# Fitting a minibinder to the helices of a phasin

How can a small protein grip a largely helical surface on which greasy leucines and phenylalanines lie among charged and polar groups? Each side chain must suit its neighbors in both shape and chemistry. The target posing this problem is a phasin from Hyphomicrobiales, possibly just one domain of it.

Target sequence: MAEINPSAENIREMLTEALARLRKANEEYFELLERGLSSSPLPIADQAKQFCSFMQRNASATFDFGDKLVQARDVQDALKLQSEFFQGQMQALTDQARSMGESAMKAATGAFTPKN

Starting binder: MSDFSELEDEAIELLKKLDDSDLSESEFPFLFQFTIIFVLTVFVAFLFSGDSSEEEIRKALDKYVDLLEKRFYRRRGIISDEIRRREE

In silico complex, binder last:
Amino acid sequence: MAEINPSAENIREMLTEALARLRKANEEYFELLERGLSSSPLPIADQAKQFCSFMQRNASATFDFGDKLVQARDVQDALKLQSEFFQGQMQALTDQARSMGESAMKAATGAFTPKN
Amino acid sequence: MSDFSELEDEAIELLKKLDDSDLSESEFPFLFQFTIIFVLTVFVAFLFSGDSSEEEIRKALDKYVDLLEKRFYRRRGIISDEIRRREE
């Protein structure tokens, strides 16, 4: 395992700053996307807003993971953080897919049994 | 070591898919976020391995960050134009 030196601290700072730049760009993207969805009267807009909210939470978790990964002490620490993050994201994706599938089934059921 | 090489190959493949004009609005956020994760993982692995100099890492990081920001701004422009079209 390589020793941590002043150059490594400079690299960690560069990574932290890069993550901050990307986080800002990502936040601006989703803010604009949500504004567009909020101006739409279409019924599918609720499902699209649900997806957008999930992606915002996913992005926030990704950048938080990046901040932790930059501070990892060694390779095993970094791999553990990565494994934990991927497991959490797979669970979050599964939960979101289930939620959106349930919303689609409710919509299909409503279309099959119209307004009573 | 072979694990790091595989991760680098996957990050490059994801970056290539981000350049693909066929990506839908539902696909772009997923691929972009996974690309960020892979790029960060590759750079942290390079940091601990000691195989790359600070200069090499700086150049690579600047390249990847600029590429990702350009993709964000392109997608933002598309969305902004759509919103303007609706409000007209």

All structures and binding outcomes here are computed, not measured. The 88-residue binder meets the target mainly through its second and third helices. Each trial mutates the current lead, initially the starting binder, and is compared with it.

## Trial 1

Problem: Does mutating F to H at position 48 (helix 2) and E to R at position 54 (helix 3) leave predicted binding unchanged?

Solution: No, it goes down. Binder F48 rests on target A72, R73, D74 and V75, while binder E54 hydrogen-bonds to target S7 and touches I11. The mutations make one site more polar and reverse the other's charge, but the variant cannot be placed reliably, so neither can be singled out.

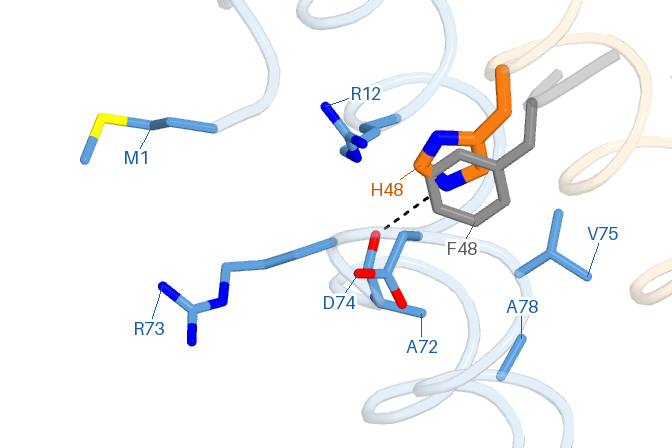
F to H at position 48 near target A72 to V75, with the old side chain gray, the new one orange and target residues blue. Throughout, dashed lines are the polar contacts of just the one model drawn; the text counts only contacts that most of the models share.

## Trial 2

Problem: Is I to F at position 83, in helix 3, predicted to enhance affinity, reduce it or be neutral?

Solution: It reduces predicted affinity. Binder I83 lies against target L32 and G36. A rigid ring may fit poorly so near the target backbone, though the model offers no dependable complex to check.

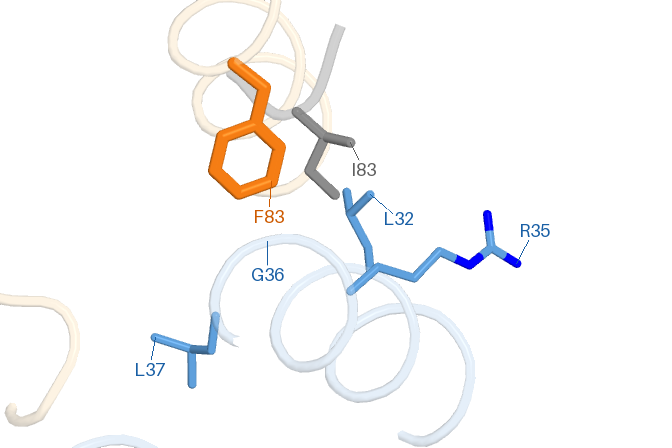
I to F at position 83 near target L32, R35 and G36.

## Trial 3

Problem: Does F to L at position 48 favor or disfavor predicted binding?

Solution: It favors binding in the model, and the variant becomes the current lead. Leucine gives up target A72 but keeps R73, D74 and V75, and binder L40 gains target G66 and L69. A smaller hydrophobic group may let helix 2 settle closer.

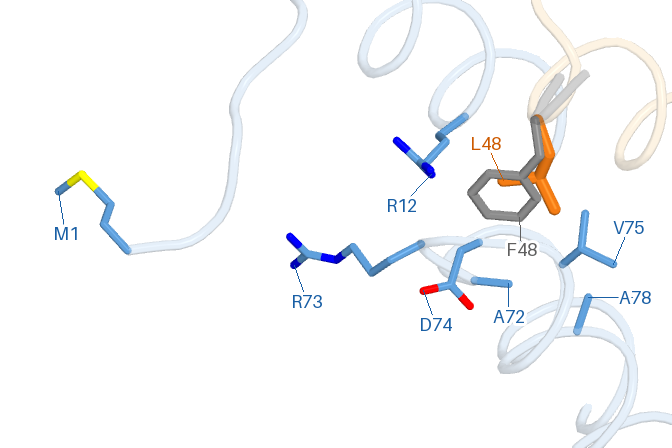
F to L at position 48 near target A72 to V75.

## Trial 4

Problem: Is predicted binding unchanged by L to S at position 68 with F to D at position 72, both in helix 3?

Solution: No, it falls sharply. Binder L68 covers target L22, and binder F72 spans target A25, N26 and Y29. No trustworthy arrangement emerges for the variant. Small polar groups probably cover this patch poorly, though each mutation's share is unknown.

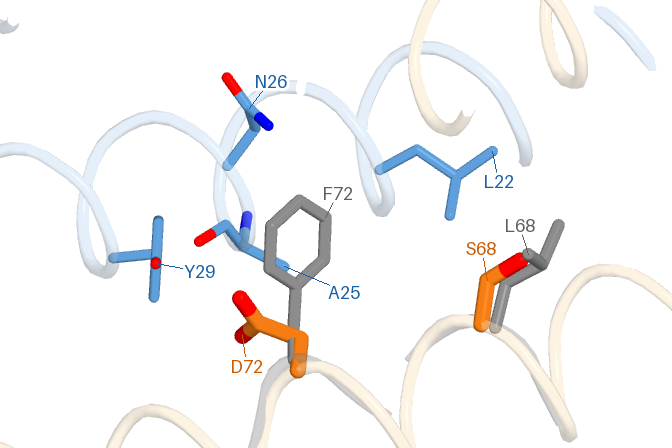
L to S at position 68 and F to D at position 72 near target L22, A25, N26 and Y29.

## Trial 5

Problem: Classify the predicted effect on affinity of L to Y at position 47 (helix 2) with R to H at position 76 (helix 3).

Solution: Strongly affinity-reducing. The tyrosine keeps target A8 and I11 but trades R12 for L15. The histidine retains only target L32, losing Y29 and the arginine's salt bridge to E28. Either the bulkier ring at 47 or the shorter reach at 76 could be responsible.

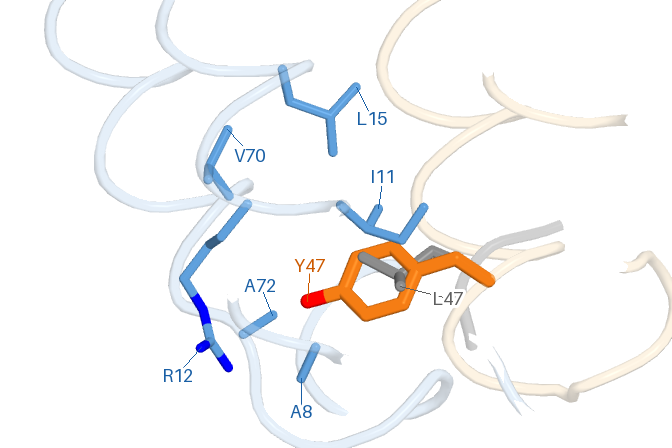
L to Y at position 47 near target A8, I11, R12 and L15.

## Trial 6

Problem: Comment on whether V to T at position 65 with R to M at position 76, both in helix 3, favors predicted binding.

Solution: The pair is predicted to favor binding and is carried into the current lead. Threonine, shaped much like valine, keeps target A18 and R21 and also touches L22. Methionine forfeits the salt bridge yet still lies along target E28, Y29 and L32, while binder Y73 gains a hydrogen bond to target E28. The salt bridge thus appears dispensable, although the credit cannot be divided.

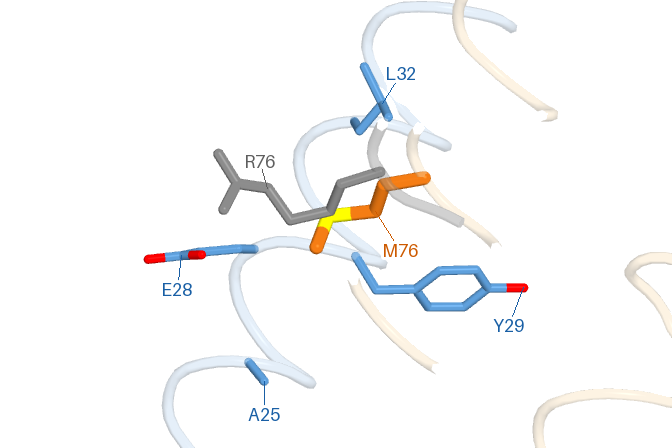
R to M at position 76 near target E28, Y29 and L32.

## Trial 7

Problem: Does L to I at position 61, in helix 3, leave predicted binding unchanged?

Solution: Yes, essentially. Isoleucine loses target A18 but keeps M14 and L15, which seem to accept either hydrophobic isomer. The current lead keeps leucine.

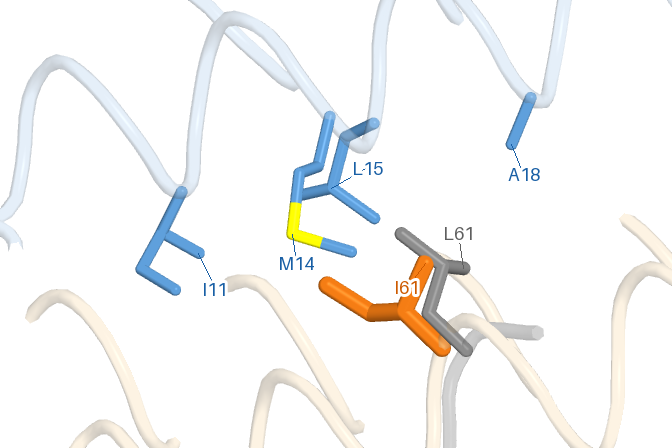
L to I at position 61 near target M14, L15 and A18.

## Trial 8

Problem: Should L to Q at position 48 be classed as enhancing, reducing or neutral for predicted affinity?

Solution: Reducing, by a wide margin. Glutamine still touches target D74 and V75 and adds a hydrogen bond to the backbone of target A72, but binder L40 loses target G66 and L69. The bond probably fails to repay the cost of drawing an amide out of water.

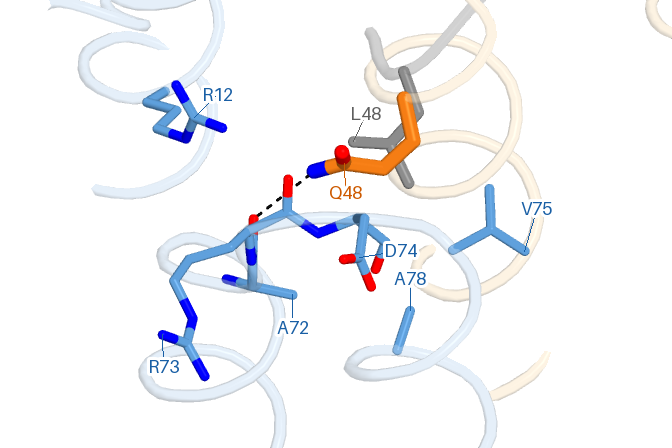
L to Q at position 48 near target A72, D74 and V75.

## Trial 9

Problem: Does M to N at position 76 work for or against predicted binding?

Solution: It does neither, so methionine stays. The shorter, polar asparagine lets go of target E28 while holding Y29 and L32. This suggests that position 76 need not be long or hydrophobic.

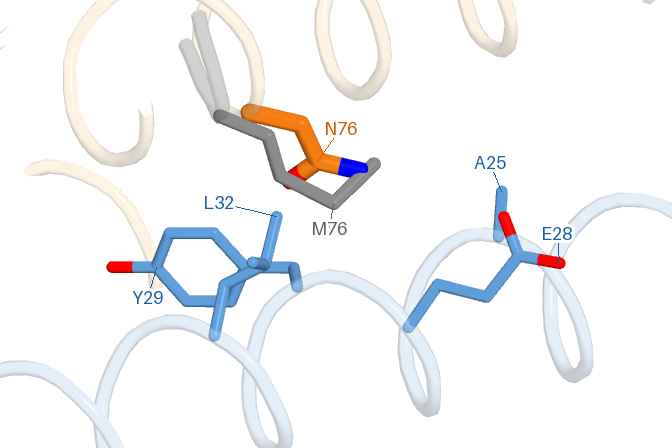
M to N at position 76 near target E28, Y29 and L32.

## Trial 10

Problem: Does predicted binding hold steady after L to E at position 48?

Solution: No, it drops steeply. Glutamate keeps leucine's contacts with target D74 and V75 and adds R73, without forming a salt bridge, and binder L40 loses target G66. Repulsion from D74 may contribute, but uncharged glutamine also fares badly, so lost hydrophobicity is the likelier common cause.

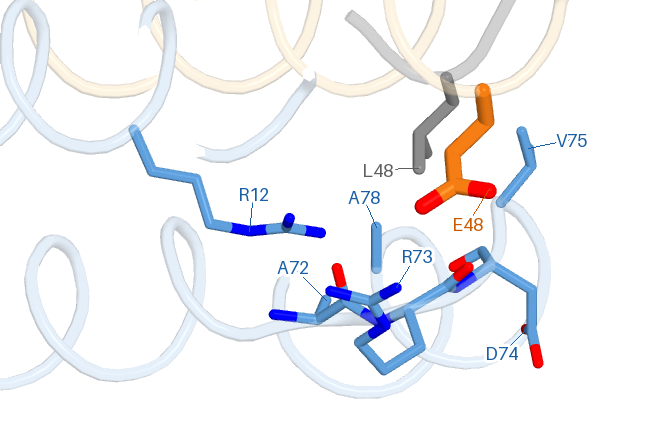
L to E at position 48 near target R73, D74 and V75.

## Trial 11

Problem: How would you classify the predicted affinity change from F to P at position 30 (helix 2) with L to I at position 61?

Solution: About neutral, and the current lead stands. Binder F30 contacts target F51, F54, M55 and L93, whereas proline only grazes M55. Isoleucine again loses target A18. The contacts do not explain why shedding so much packing costs so little.

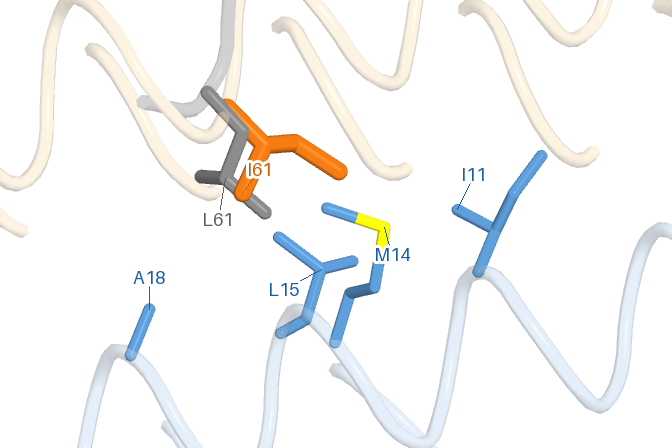
L to I at position 61 near target I11, M14, L15 and A18.

## Trial 12

Problem: Does Q to N at position 33, in helix 2, favor or disfavor predicted binding?

Solution: Neither, and glutamine is retained. The shorter amide shifts its packing from target N58 and A59 to T62 but preserves the hydrogen bond to N58, which may be why little changes.

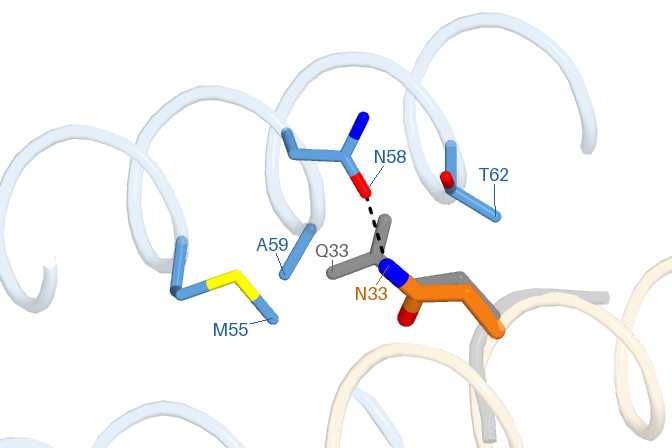
Q to N at position 33 near target N58, A59 and T62.

## Trial 13

Problem: Do I to L at position 36 and T to R at position 41, both in helix 2, leave predicted binding unchanged?

Solution: No, it goes up, and both mutations join the current lead. Leucine meets target F63 as isoleucine does. Arginine keeps threonine's hydrogen bond to target Q82 and also packs against it. Both new residues suit helices better than their beta-branched predecessors, which may help, but neither is tested alone.

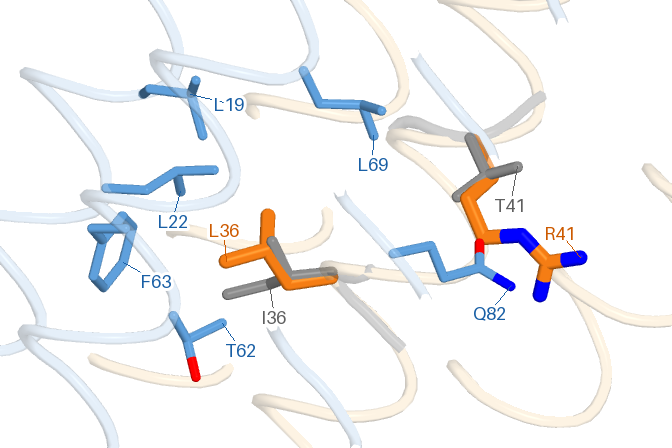
I to L at position 36 and T to R at position 41 near target F63 and Q82.

## Trial 14

Problem: Classify V to A at position 44 (helix 2) with M to V at position 76 by its predicted effect on affinity.

Solution: Markedly affinity-reducing. Alanine still touches target L69, with less surface to offer, and valine at 76 loses target E28. Asparagine loses that contact harmlessly in trial 9, which casts suspicion on position 44, although valine's branched shape could also matter.

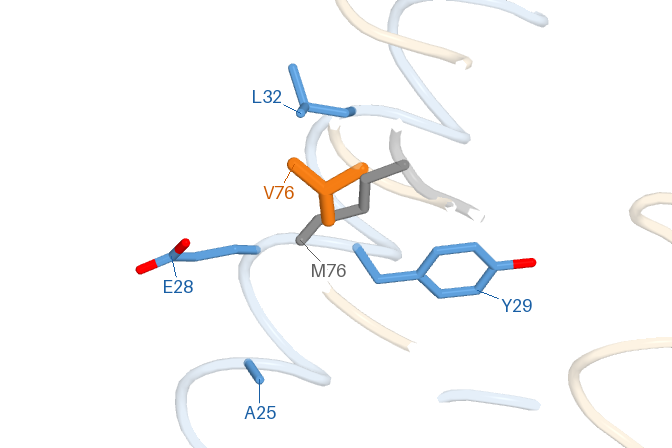
M to V at position 76 near target E28, Y29 and L32.

## Trial 15

Problem: Is predicted binding favored or disfavored by L to M at position 47 with L to I at position 61?

Solution: Neither, so both leucines remain. Methionine preserves the contacts with target A8, I11 and R12, and isoleucine holds target M14 and L15 without A18. Both sites seem to tolerate hydrophobic groups of similar size.

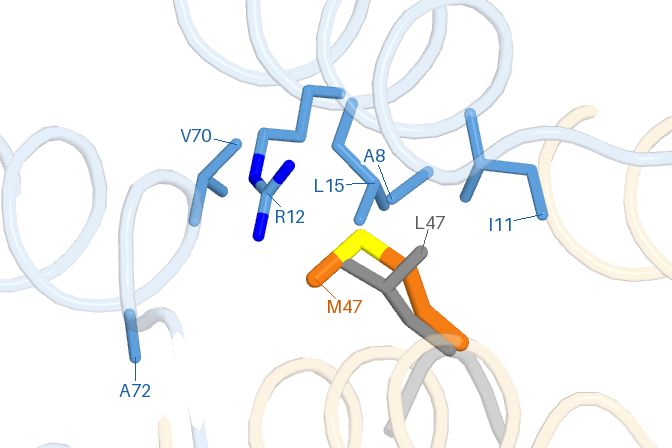
L to M at position 47 near target A8, I11 and R12.

## Trial 16

Problem: Is predicted binding the same after S to A at position 26, in a loop, and T to Y at position 65?

Solution: No, it is far weaker. Alanine keeps only a faint contact with target F51. Tyrosine retains target A18, R21 and L22, but binder L61 loses target A18 and binder D66 loses its salt bridge to target R21. The large ring may wedge the helices apart, though the loop mutation cannot be ruled out.

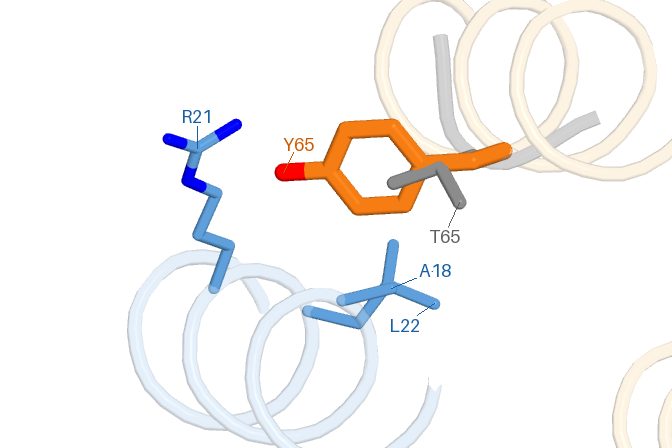
T to Y at position 65 near target A18, R21 and L22.

## Trial 17

Problem: Is T to S at position 65 with F to R at position 72 expected to be affinity-enhancing, affinity-reducing or neutral?

Solution: Affinity-reducing in the prediction. Serine makes no lasting contact where threonine meets target A18, R21 and L22. Arginine keeps target A25 and Y29 but loses N26. The salt bridge from binder D66 to target R21 and the hydrogen bond from binder Q33 to target N58 also disappear. Either mutation could loosen the fit.

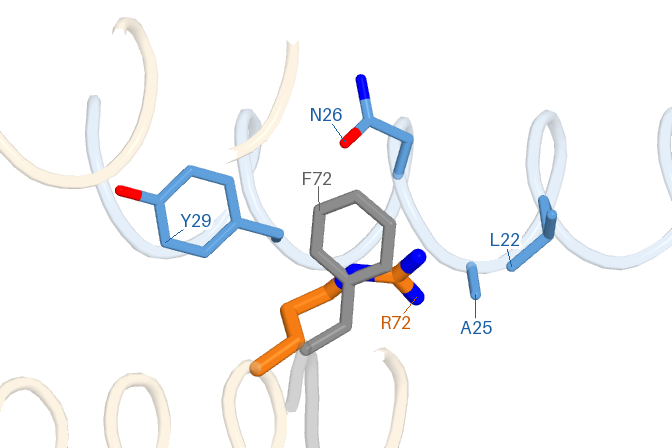
F to R at position 72 near target A25, N26 and Y29.

## What the predictions favor

The best design comes from trial 13. Relative to the start it carries I to L at position 36, T to R at position 41, F to L at position 48, V to T at position 65 and R to M at position 76. Its predicted binding is far better, and its interface is modelled with confidence.

Final binder: MSDFSELEDEAIELLKKLDDSDLSESEFPFLFQFTLIFVLRVFVAFLLSGDSSEEEIRKALDKYTDLLEKRFYRRMGIISDEIRRREE

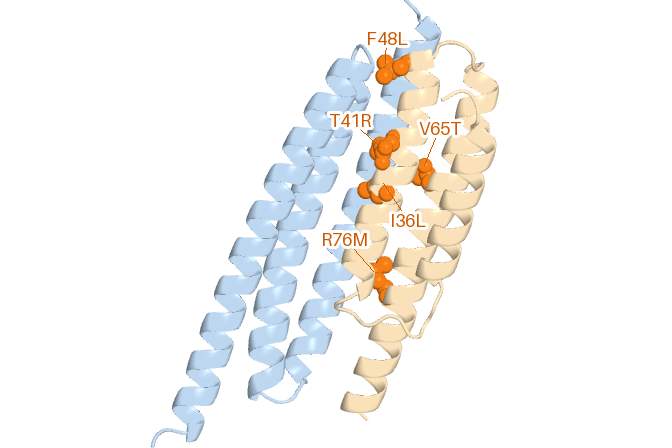
The final complex, with the target pale blue, the binder pale orange and side chains that differ from the start as orange spheres.

The predictions favor a hydrophobic stripe along binder helix 2: L36 against target F63, I37 against F85, L40 and V44 against L69, and leucine or methionine at 47 against I11. The clearest preference is at binder position 48, beside target V75, where leucine outperforms phenylalanine, glutamine and glutamate.

Along helix 3, they favor leucine or isoleucine at 61 against target M14 and L15, a compact branched residue at 65, and hydrophobic L68 and F72 over target L22 to Y29. Position 76 accepts methionine or asparagine. Polar links complete the modelled interface: an amide at binder 33 to target N58, binder R41 to target Q82, and binder D66 and E69 to target R21.

The predictions argue against polar residues at binder position 48 and phenylalanine at 83. More tentatively, because the evidence comes from paired mutations, they discourage tyrosine at 47 or 65, shrinking 44, 65 or 68, and placing a charge at 72.